Engineer: What does the starting design look like on its target? The target is a double zinc ribbon protein, possibly just one domain of it: MKMMNNEEAMVELHECFNCLRFRSDLSVLNYKKALVLAIKALRKQIPMKPNNIKDILDFSGNYYTSRGNCPMCGRERVSKSDLYCDKCGQKFDWE

The binder is this nanobody: QVKLEESGGGLVQAGGSLRLSCAASGSTFYILMVGWFRQAPGKEREFVADILVKPNYPYYADSVKGRFTIYRDNYKNTVYLQMNSLKPEDTAVYYCNAFTYYGFPDYWGQGTQVTVSS

Folding the sequences together gives this model.
């Protein structure tokens, strides 16, 4: 039995959402919201490069760290040591 | 309330390209997903493509995958559908749809006609 990865899970959840796409009654509304929110949460586990990356030097002019903005929510001053945005949960790719 | 306006339709020869636009106005902060649907005469409205708004994550119907590209302009609350390698069977009225978190889930535009001649 193969383990489903996050991208595969997002495809399956999207298929479920599309099966309900033309239903607008109250019985399915929360189901559709939950599906979209689940897809968004899984997407945050796929790394994204921060925006506006700037290298920070120490007083001697040597590389110290890098900082940038969260590409998902715009949170400023995220640091290279952060694996995830502490505001929205987006996983970073600093490479 | 969200208002959607489609544009960019027209007549094009097979193999050609068109770009559709869906401009959203009103309470756009709550939009979670924007999509394109189409309806040919005598047929049911069918899914073409959609995109999650944050993050921009596109999803396509099999019939258009590789030919159509959906994307979003960060500054304009506008979603685009780039349609390449158009075929006569792509002829339809194309509708924009927005799904929101707090309002009614289905806001629809009035549609834009795409006609692909052989």
């Amino acid at each position: 039995m193969k383990m489903m990865n996050n991208e595969e899970a997002m495809v399956e959840l999207h298929e479920c959402f599309n099966c309900l796409r033309f239903r607008s009654d109250l019985s399915v509304l929360n189901y559709k919201k939950a599906l979209v929110l689940a897809i968004k949460a899984l997407r945050k586990q796929i790394p994204m490069k921060p925006n506006n990356i700037k290298d920070i030097l120490d007083f001697s002019g040597n590389y110290y760290t890098s900082r940038g903005n969260c590409p998902m929510c715009g949170r400023e001053r995220v640091s290279k040591s952060d694996l995830y945005c502490d505001k929205c949960g987006q996983k970073f790719d600093w490479e | 309330q969200v208002k959607l306006e489609e544009s960019g339709g027209g007549l094009v020869q097979a193999g050609g390209s068109l770009r559709l636009s869906c401009a959203a106005s009103g309470s756009t902060f709550y939009i979670l997903m924007v999509g394109w649907f189409r309806q040919a005469p005598g047929k049911e409205r069918e899914f073409v493509a959609d995109i999650l708004v944050k993050p921009n994550y596109p999803y396509y119907a099999d019939s258009v995958k590789g030919r159509f590209t959906i994307y979003r302009d960060n500054y304009k609350n506008t979603v685009y559908l780039q349609m390449n390698s158009l075929k006569p069977e792509d002829t339809a009225v194309y509708y924009c749809n927005a799904f929101t978190y707090y309002g009614f889930p289905d806001y629809w535009g009035q549609g834009t006609q795409v006609t692909v001649s052989s």

Analyst: All structures and binding outcomes here are predicted by computation; none is measured. Numbering runs sequentially along each chain, without an antibody scheme.

The nanobody lies against a mostly helical surface. In CDR2, its D50 hydrogen-bonds to target H14 and forms a salt bridge with R21, while its L52, P55, Y57 and Y59 cover a patch including target M10, I39, K40 and R43. In CDR3, its F99 rests against target F17, K32, K33 and V36, and its D106 pairs with K32. Framework residues F37, R45 and W108 surround target F22.

Engineer: The first round changes binder G to R at position 35 and Y to E at position 101. What happens?

Analyst: It ranks worse than the start, and the model cannot place it reliably. Binder G35 grazes target R21, so arginine may bring crowding and charge repulsion. Binder Y101 holds target K33 through its backbone, which glutamate could also do. Neither change is tested alone.

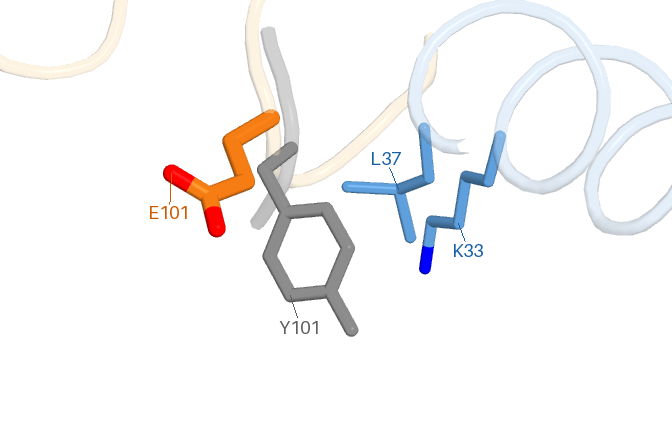
Y to E at binder position 101 near target K33 and L37, with the old side chain gray, the new one orange and target residues blue. Dashes in these pictures mark polar contacts in a single prediction; some don't hold up in repeat predictions, and the text doesn't count them.

Engineer: What about P to A at position 55 with Y to F at position 57?

Analyst: The calculation disfavors the pair and finds no dependable placement. Binder P55 lies against target R43 and M72, and binder Y57 against M10 and R43. Alanine offers less surface and loosens the loop, which might matter. The starting design stays.

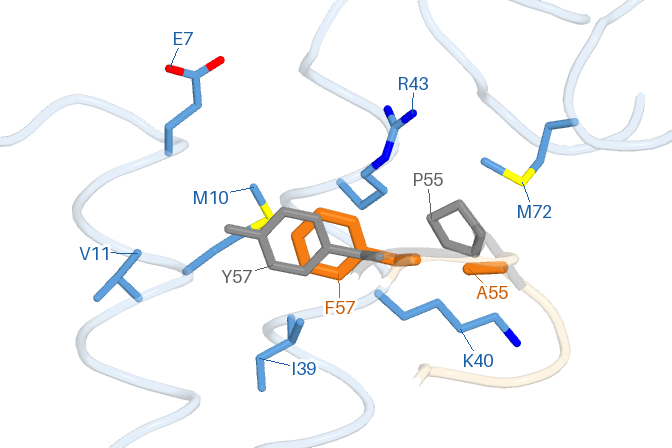
P to A at binder position 55 and Y to F at 57, with target M10, R43 and M72 among the residues shown.

Engineer: And L to E at position 32 with Y to L at position 101?

Analyst: Predicted affinity increases, making this the best design so far. Binder L32 touched target V36; E32 instead forms a salt bridge with K40, a natural partner for an acid. Binder L101 lies along target K33 and L37, where tyrosine made a backbone hydrogen bond to K33. Either change could contribute, and both carry forward.

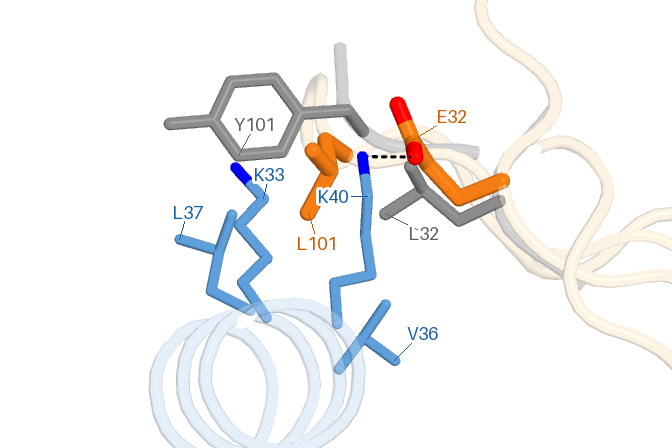
L to E at binder position 32 and Y to L at 101, beside target K33, V36, L37 and K40.

Engineer: Next come G to T at position 35, D to E at position 50 and Y to L at position 57.

Analyst: That ranks far worse, with no trustworthy docking. Glutamate keeps the charge of binder D50, but its extra length may spoil the fit to target H14 and R21. Threonine adds bulk near R21, and leucine removes the ring beside target M10 and R43. The causes can't be separated.

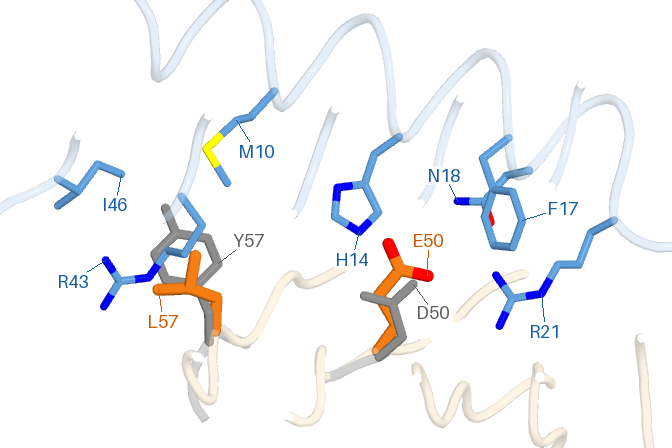
D to E at binder position 50 and Y to L at 57, laid onto the earlier design's pose near target M10, H14, R21 and R43.

Engineer: How do L to Y at position 52 and L to R at position 101 fare?

Analyst: They rank about level, so neither is kept. Binder L52 meets target I39 and K40; tyrosine keeps I39, loses K40 and hydrogen-bonds to H14. Binder R101 only brushes target K33, giving up leucine's nonpolar contacts. Gains and losses may cancel.

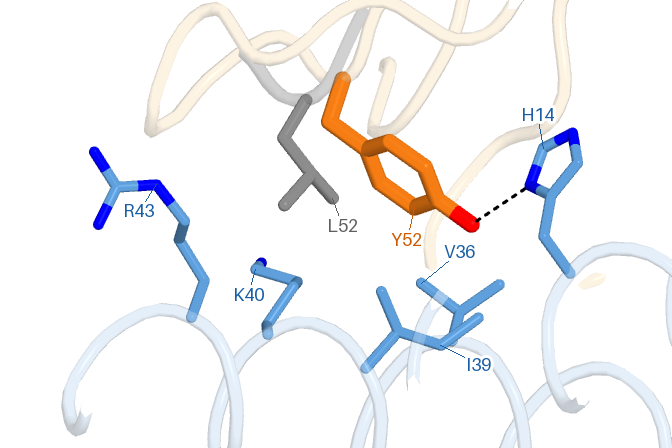
L to Y at binder position 52, with target H14, I39 and K40 nearby.

Engineer: Suppose Y goes to F at both positions 57 and 102?

Analyst: Predicted affinity is essentially unchanged, and neither carries forward. Binder F57 meets target M10 and R43 just as tyrosine does, so the hydroxyl seems dispensable. That casts suspicion on A55 in round two, though the backgrounds differ. Binder position 102 loses only a faint touch on target K33.

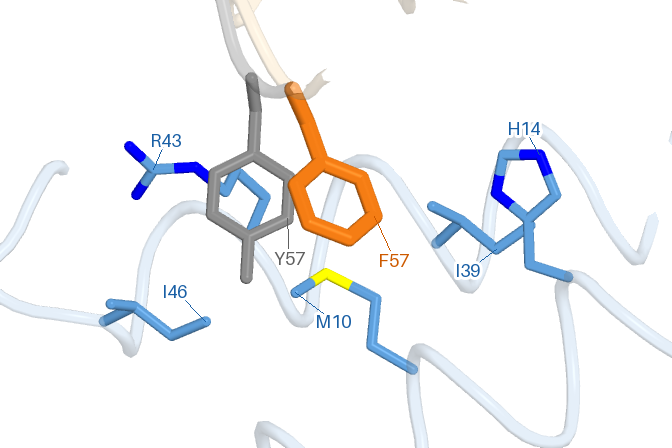
Y to F at binder position 57, near target M10 and R43.

Engineer: What does P to I at position 55 do alone?

Analyst: It ranks higher and becomes the best design so far. Binder I55 retains proline's contacts with target R43 and M72 and adds K40. Lysine and arginine have long hydrocarbon stems beneath their charges, and the branched isoleucine probably covers them more fully.

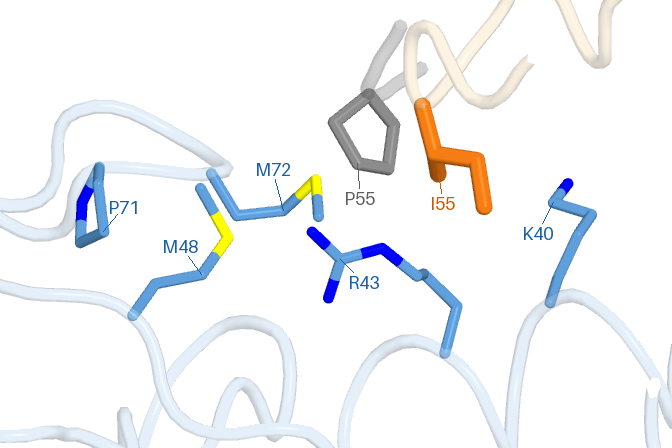
P to I at binder position 55, among target K40, R43 and M72.

Engineer: Then Y to F at position 59 with F to L at position 99?

Analyst: The ranking hardly moves, so both are set aside. Binder F59 gives up tyrosine's hydrogen bond to target E15 and its V11 contact, settling against M10, H14 and I39. Binder L99 keeps target F17 and reaches R21, but loses K32, K33 and V36. Elsewhere binder F47 gains target H14, while binder L101, P105 and D106 lose links to K33, L29 and K32 respectively. A better CDR2 fit may offset a looser CDR3.

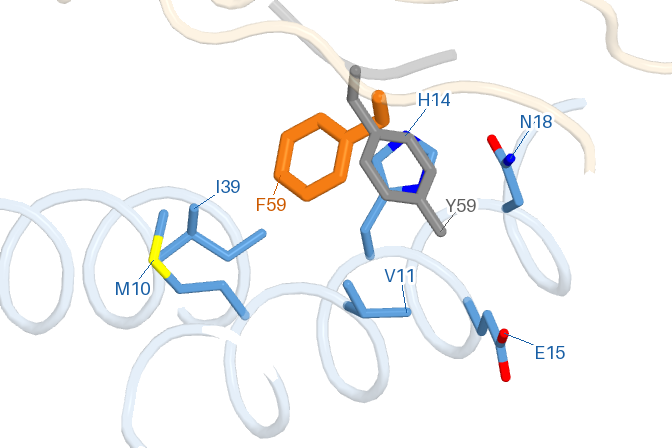
Y to F at binder position 59, with target M10, H14, E15 and I39.

Engineer: Consider D to S at position 50, I to L at position 55 and N to E at position 97.

Analyst: Predicted affinity decreases. Binder S50 only skims target H14 and R21, losing aspartate's hydrogen bond and salt bridge. Binder E97 forms its own salt bridge to R21, which asparagine grazed, and L55 keeps isoleucine's partners. Losing D50 is the likeliest cause, with an acid at 97 apparently unable to compensate.

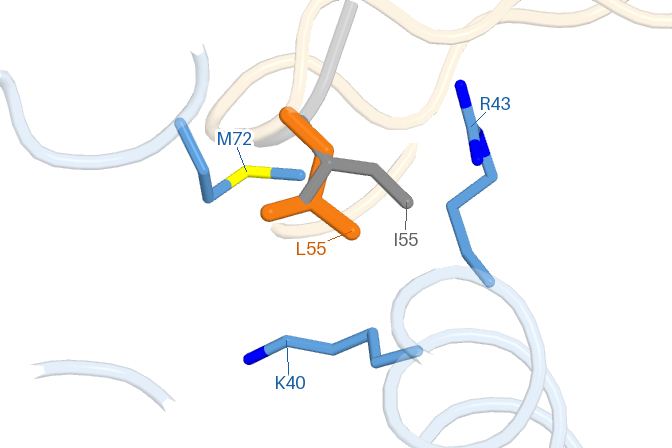
I to L at binder position 55, against target K40, R43 and M72.

Engineer: What follows from Y to Q at position 57 with F to L at position 99?

Analyst: The calculation has no clear preference, so I55 remains the latest change kept. Binder Q57 holds target M10 but not R43, and L99 retains only F17. Binder P105 and D106 again lose their partners. New contacts from binder F47, D50 and L101, to target H14, R21 and K32 respectively, may compensate.

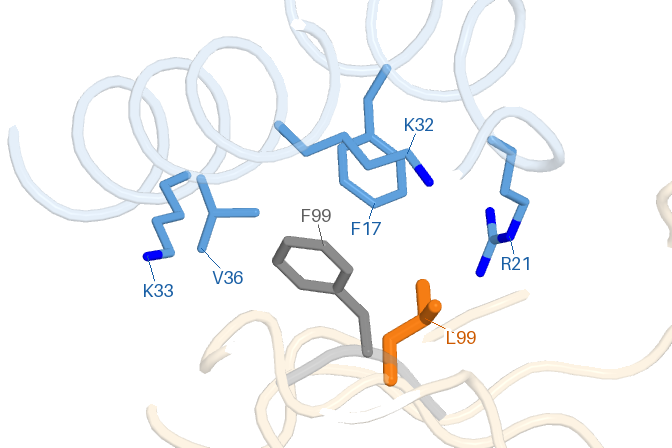
F to L at binder position 99, near target F17, K32, K33 and V36.

Engineer: And Y to N at position 59 with Y to F at position 102?

Analyst: It ranks about the same and isn't kept. The smaller binder N59 loses target V11 and E15 but still meets H14, as binder F47 now does. Neither ring at 102 engages the target consistently. The hydrogen bond to E15 looks expendable.

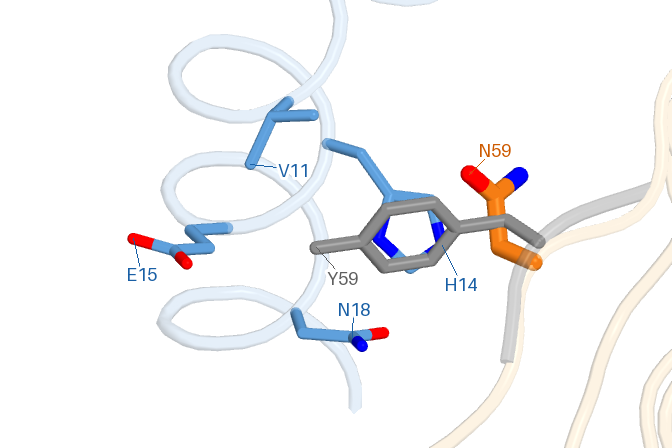
Y to N at binder position 59, beside target V11, H14 and E15.

Engineer: Now F to S at position 29, Y to Q at position 57 and Y to F at position 59?

Analyst: The calculation favors this combination, and all three enter the best design so far. Binder Q57 keeps target M10 and R43 and adds a hydrogen bond to R43, whose charged tip suits an amide oxygen. Binder F59 again trades target V11 and E15 for the nonpolar M10 and I39, and F47 joins it at H14. Binder position 29 makes no lasting contact either way. Q57 and F59 each appeared in level rounds alongside L99, so the credit can't be assigned.

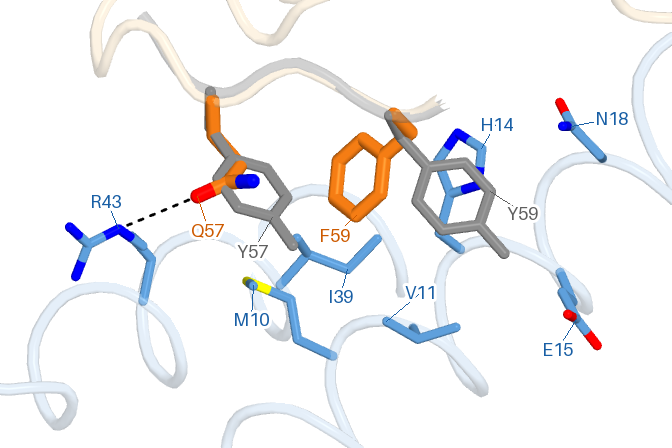
Y to Q at binder position 57 and Y to F at 59, with target M10, H14, I39 and R43.

Engineer: What if L returns to Y at position 101?

Analyst: Predicted affinity stays about level, and leucine remains. Binder L101 lies against target K33 and hydrogen-bonds to it through the backbone, whereas tyrosine just grazes it. That loss costs little, hinting that E32 mattered more in round three.

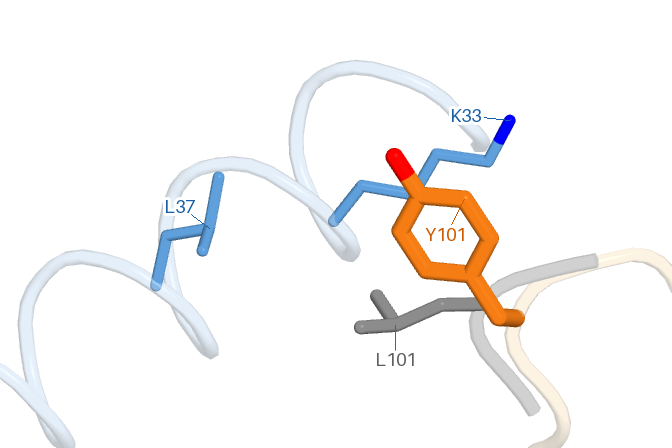
L to Y at binder position 101, near target K33 and L37.

Engineer: How about G to R at position 35, I to V at position 55 and D to Y at position 106?

Analyst: It ranks far lower, and no convincing complex emerges. Arginine again goes in near target R21, valine shortens the side chain facing K40, R43 and M72, and tyrosine removes the acid paired with K32. Other variants lose that salt bridge without dropping, so its loss alone seems insufficient.

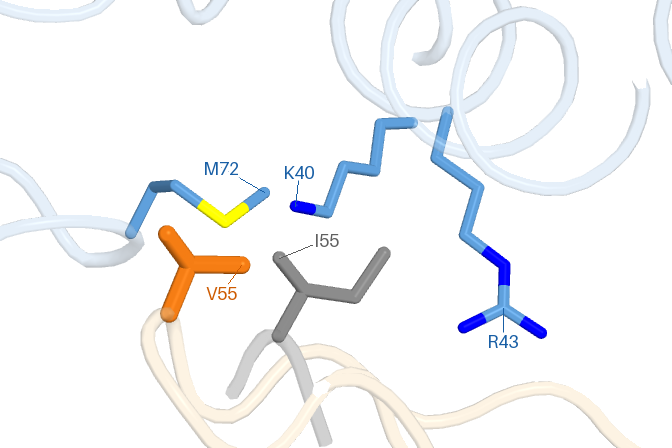
I to V at binder position 55, beside target K40, R43 and M72.

Engineer: Take N to L at position 97, Y to A at position 102 and G to S at position 103.

Analyst: These rank about even, and none is kept. Binder N97 hydrogen-bonds to target R21 in the best design so far; leucine exchanges that for nonpolar contact with F22, perhaps a fair trade. Binder A102 loses a glancing contact with target K33, and position 103 shifts its light touch from K33 to L29.

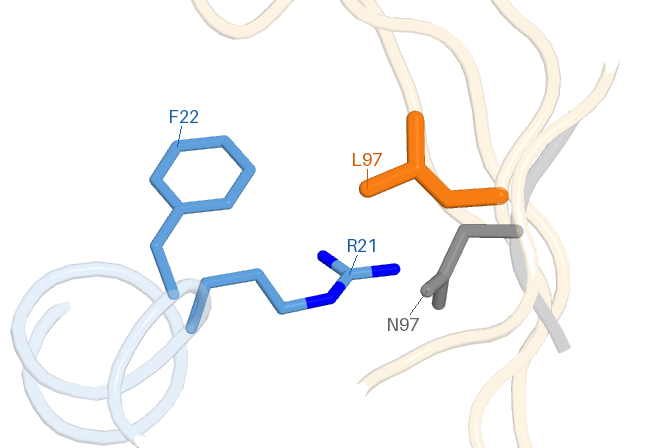
N to L at binder position 97, next to target R21 and F22.

Engineer: And D to Y at position 50 with D to T at position 106?

Analyst: Predicted affinity decreases sharply, and the binder's placement is uncertain. Both changes remove acids, which paired with target R21 and K32. A bulky ring may also fit poorly beside target H14, though neither change is isolated.

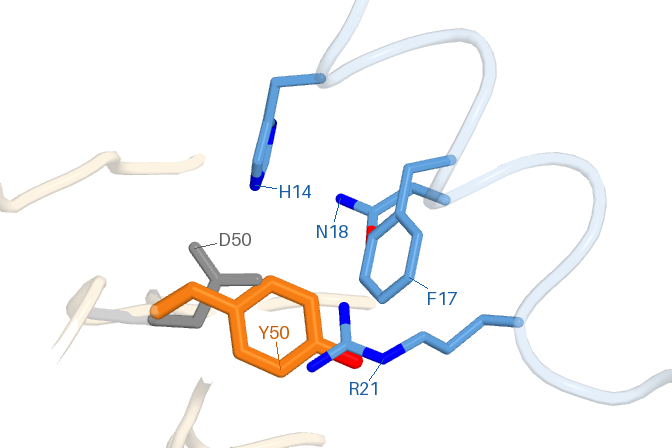
D to Y at binder position 50, laid onto the earlier design's pose near target H14, F17, N18 and R21.

Engineer: Which design ranks best overall?

Analyst: The one from round twelve, with S29, E32, I55, Q57, F59 and L101. It ranks far better than the start, with moderate confidence in its predicted interface. Its sequence is: QVKLEESGGGLVQAGGSLRLSCAASGSTSYIEMVGWFRQAPGKEREFVADILVKINQPFYADSVKGRFTIYRDNYKNTVYLQMNSLKPEDTAVYYCNAFTLYGFPDYWGQGTQVTVSS

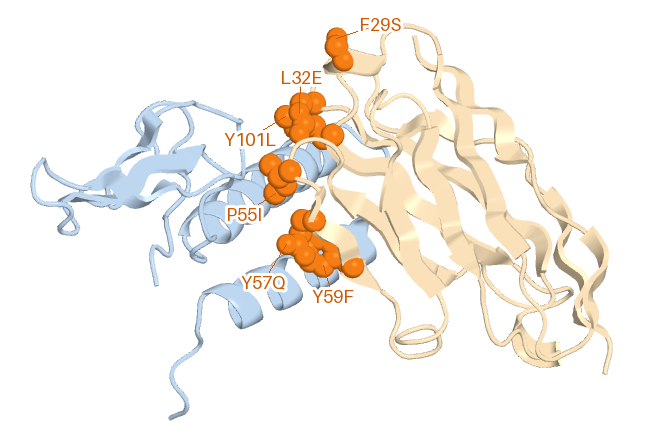
The whole final complex, with the target pale blue, the binder pale orange and side chains that differ from the start as orange spheres.

Engineer: So what does this target want from a binder?

Analyst: The predictions favor acids facing its positive charges: binder D50 at target H14 and R21, E32 at K40 and, less critically, D106 at K32. They favor nonpolar cover nearby, most clearly binder I55 over target K40, R43 and M72. The best design also sets binder F59 against target M10 and I39, Q57 against R43, F99 against F17 and V36, and framework residues around F22. Binder positions 97, 101 and 102 appear tolerant.

Avoid replacing binder D50, enlarging G35 or shrinking position 55. Every variant that does so ranks lower, although each carries other changes too.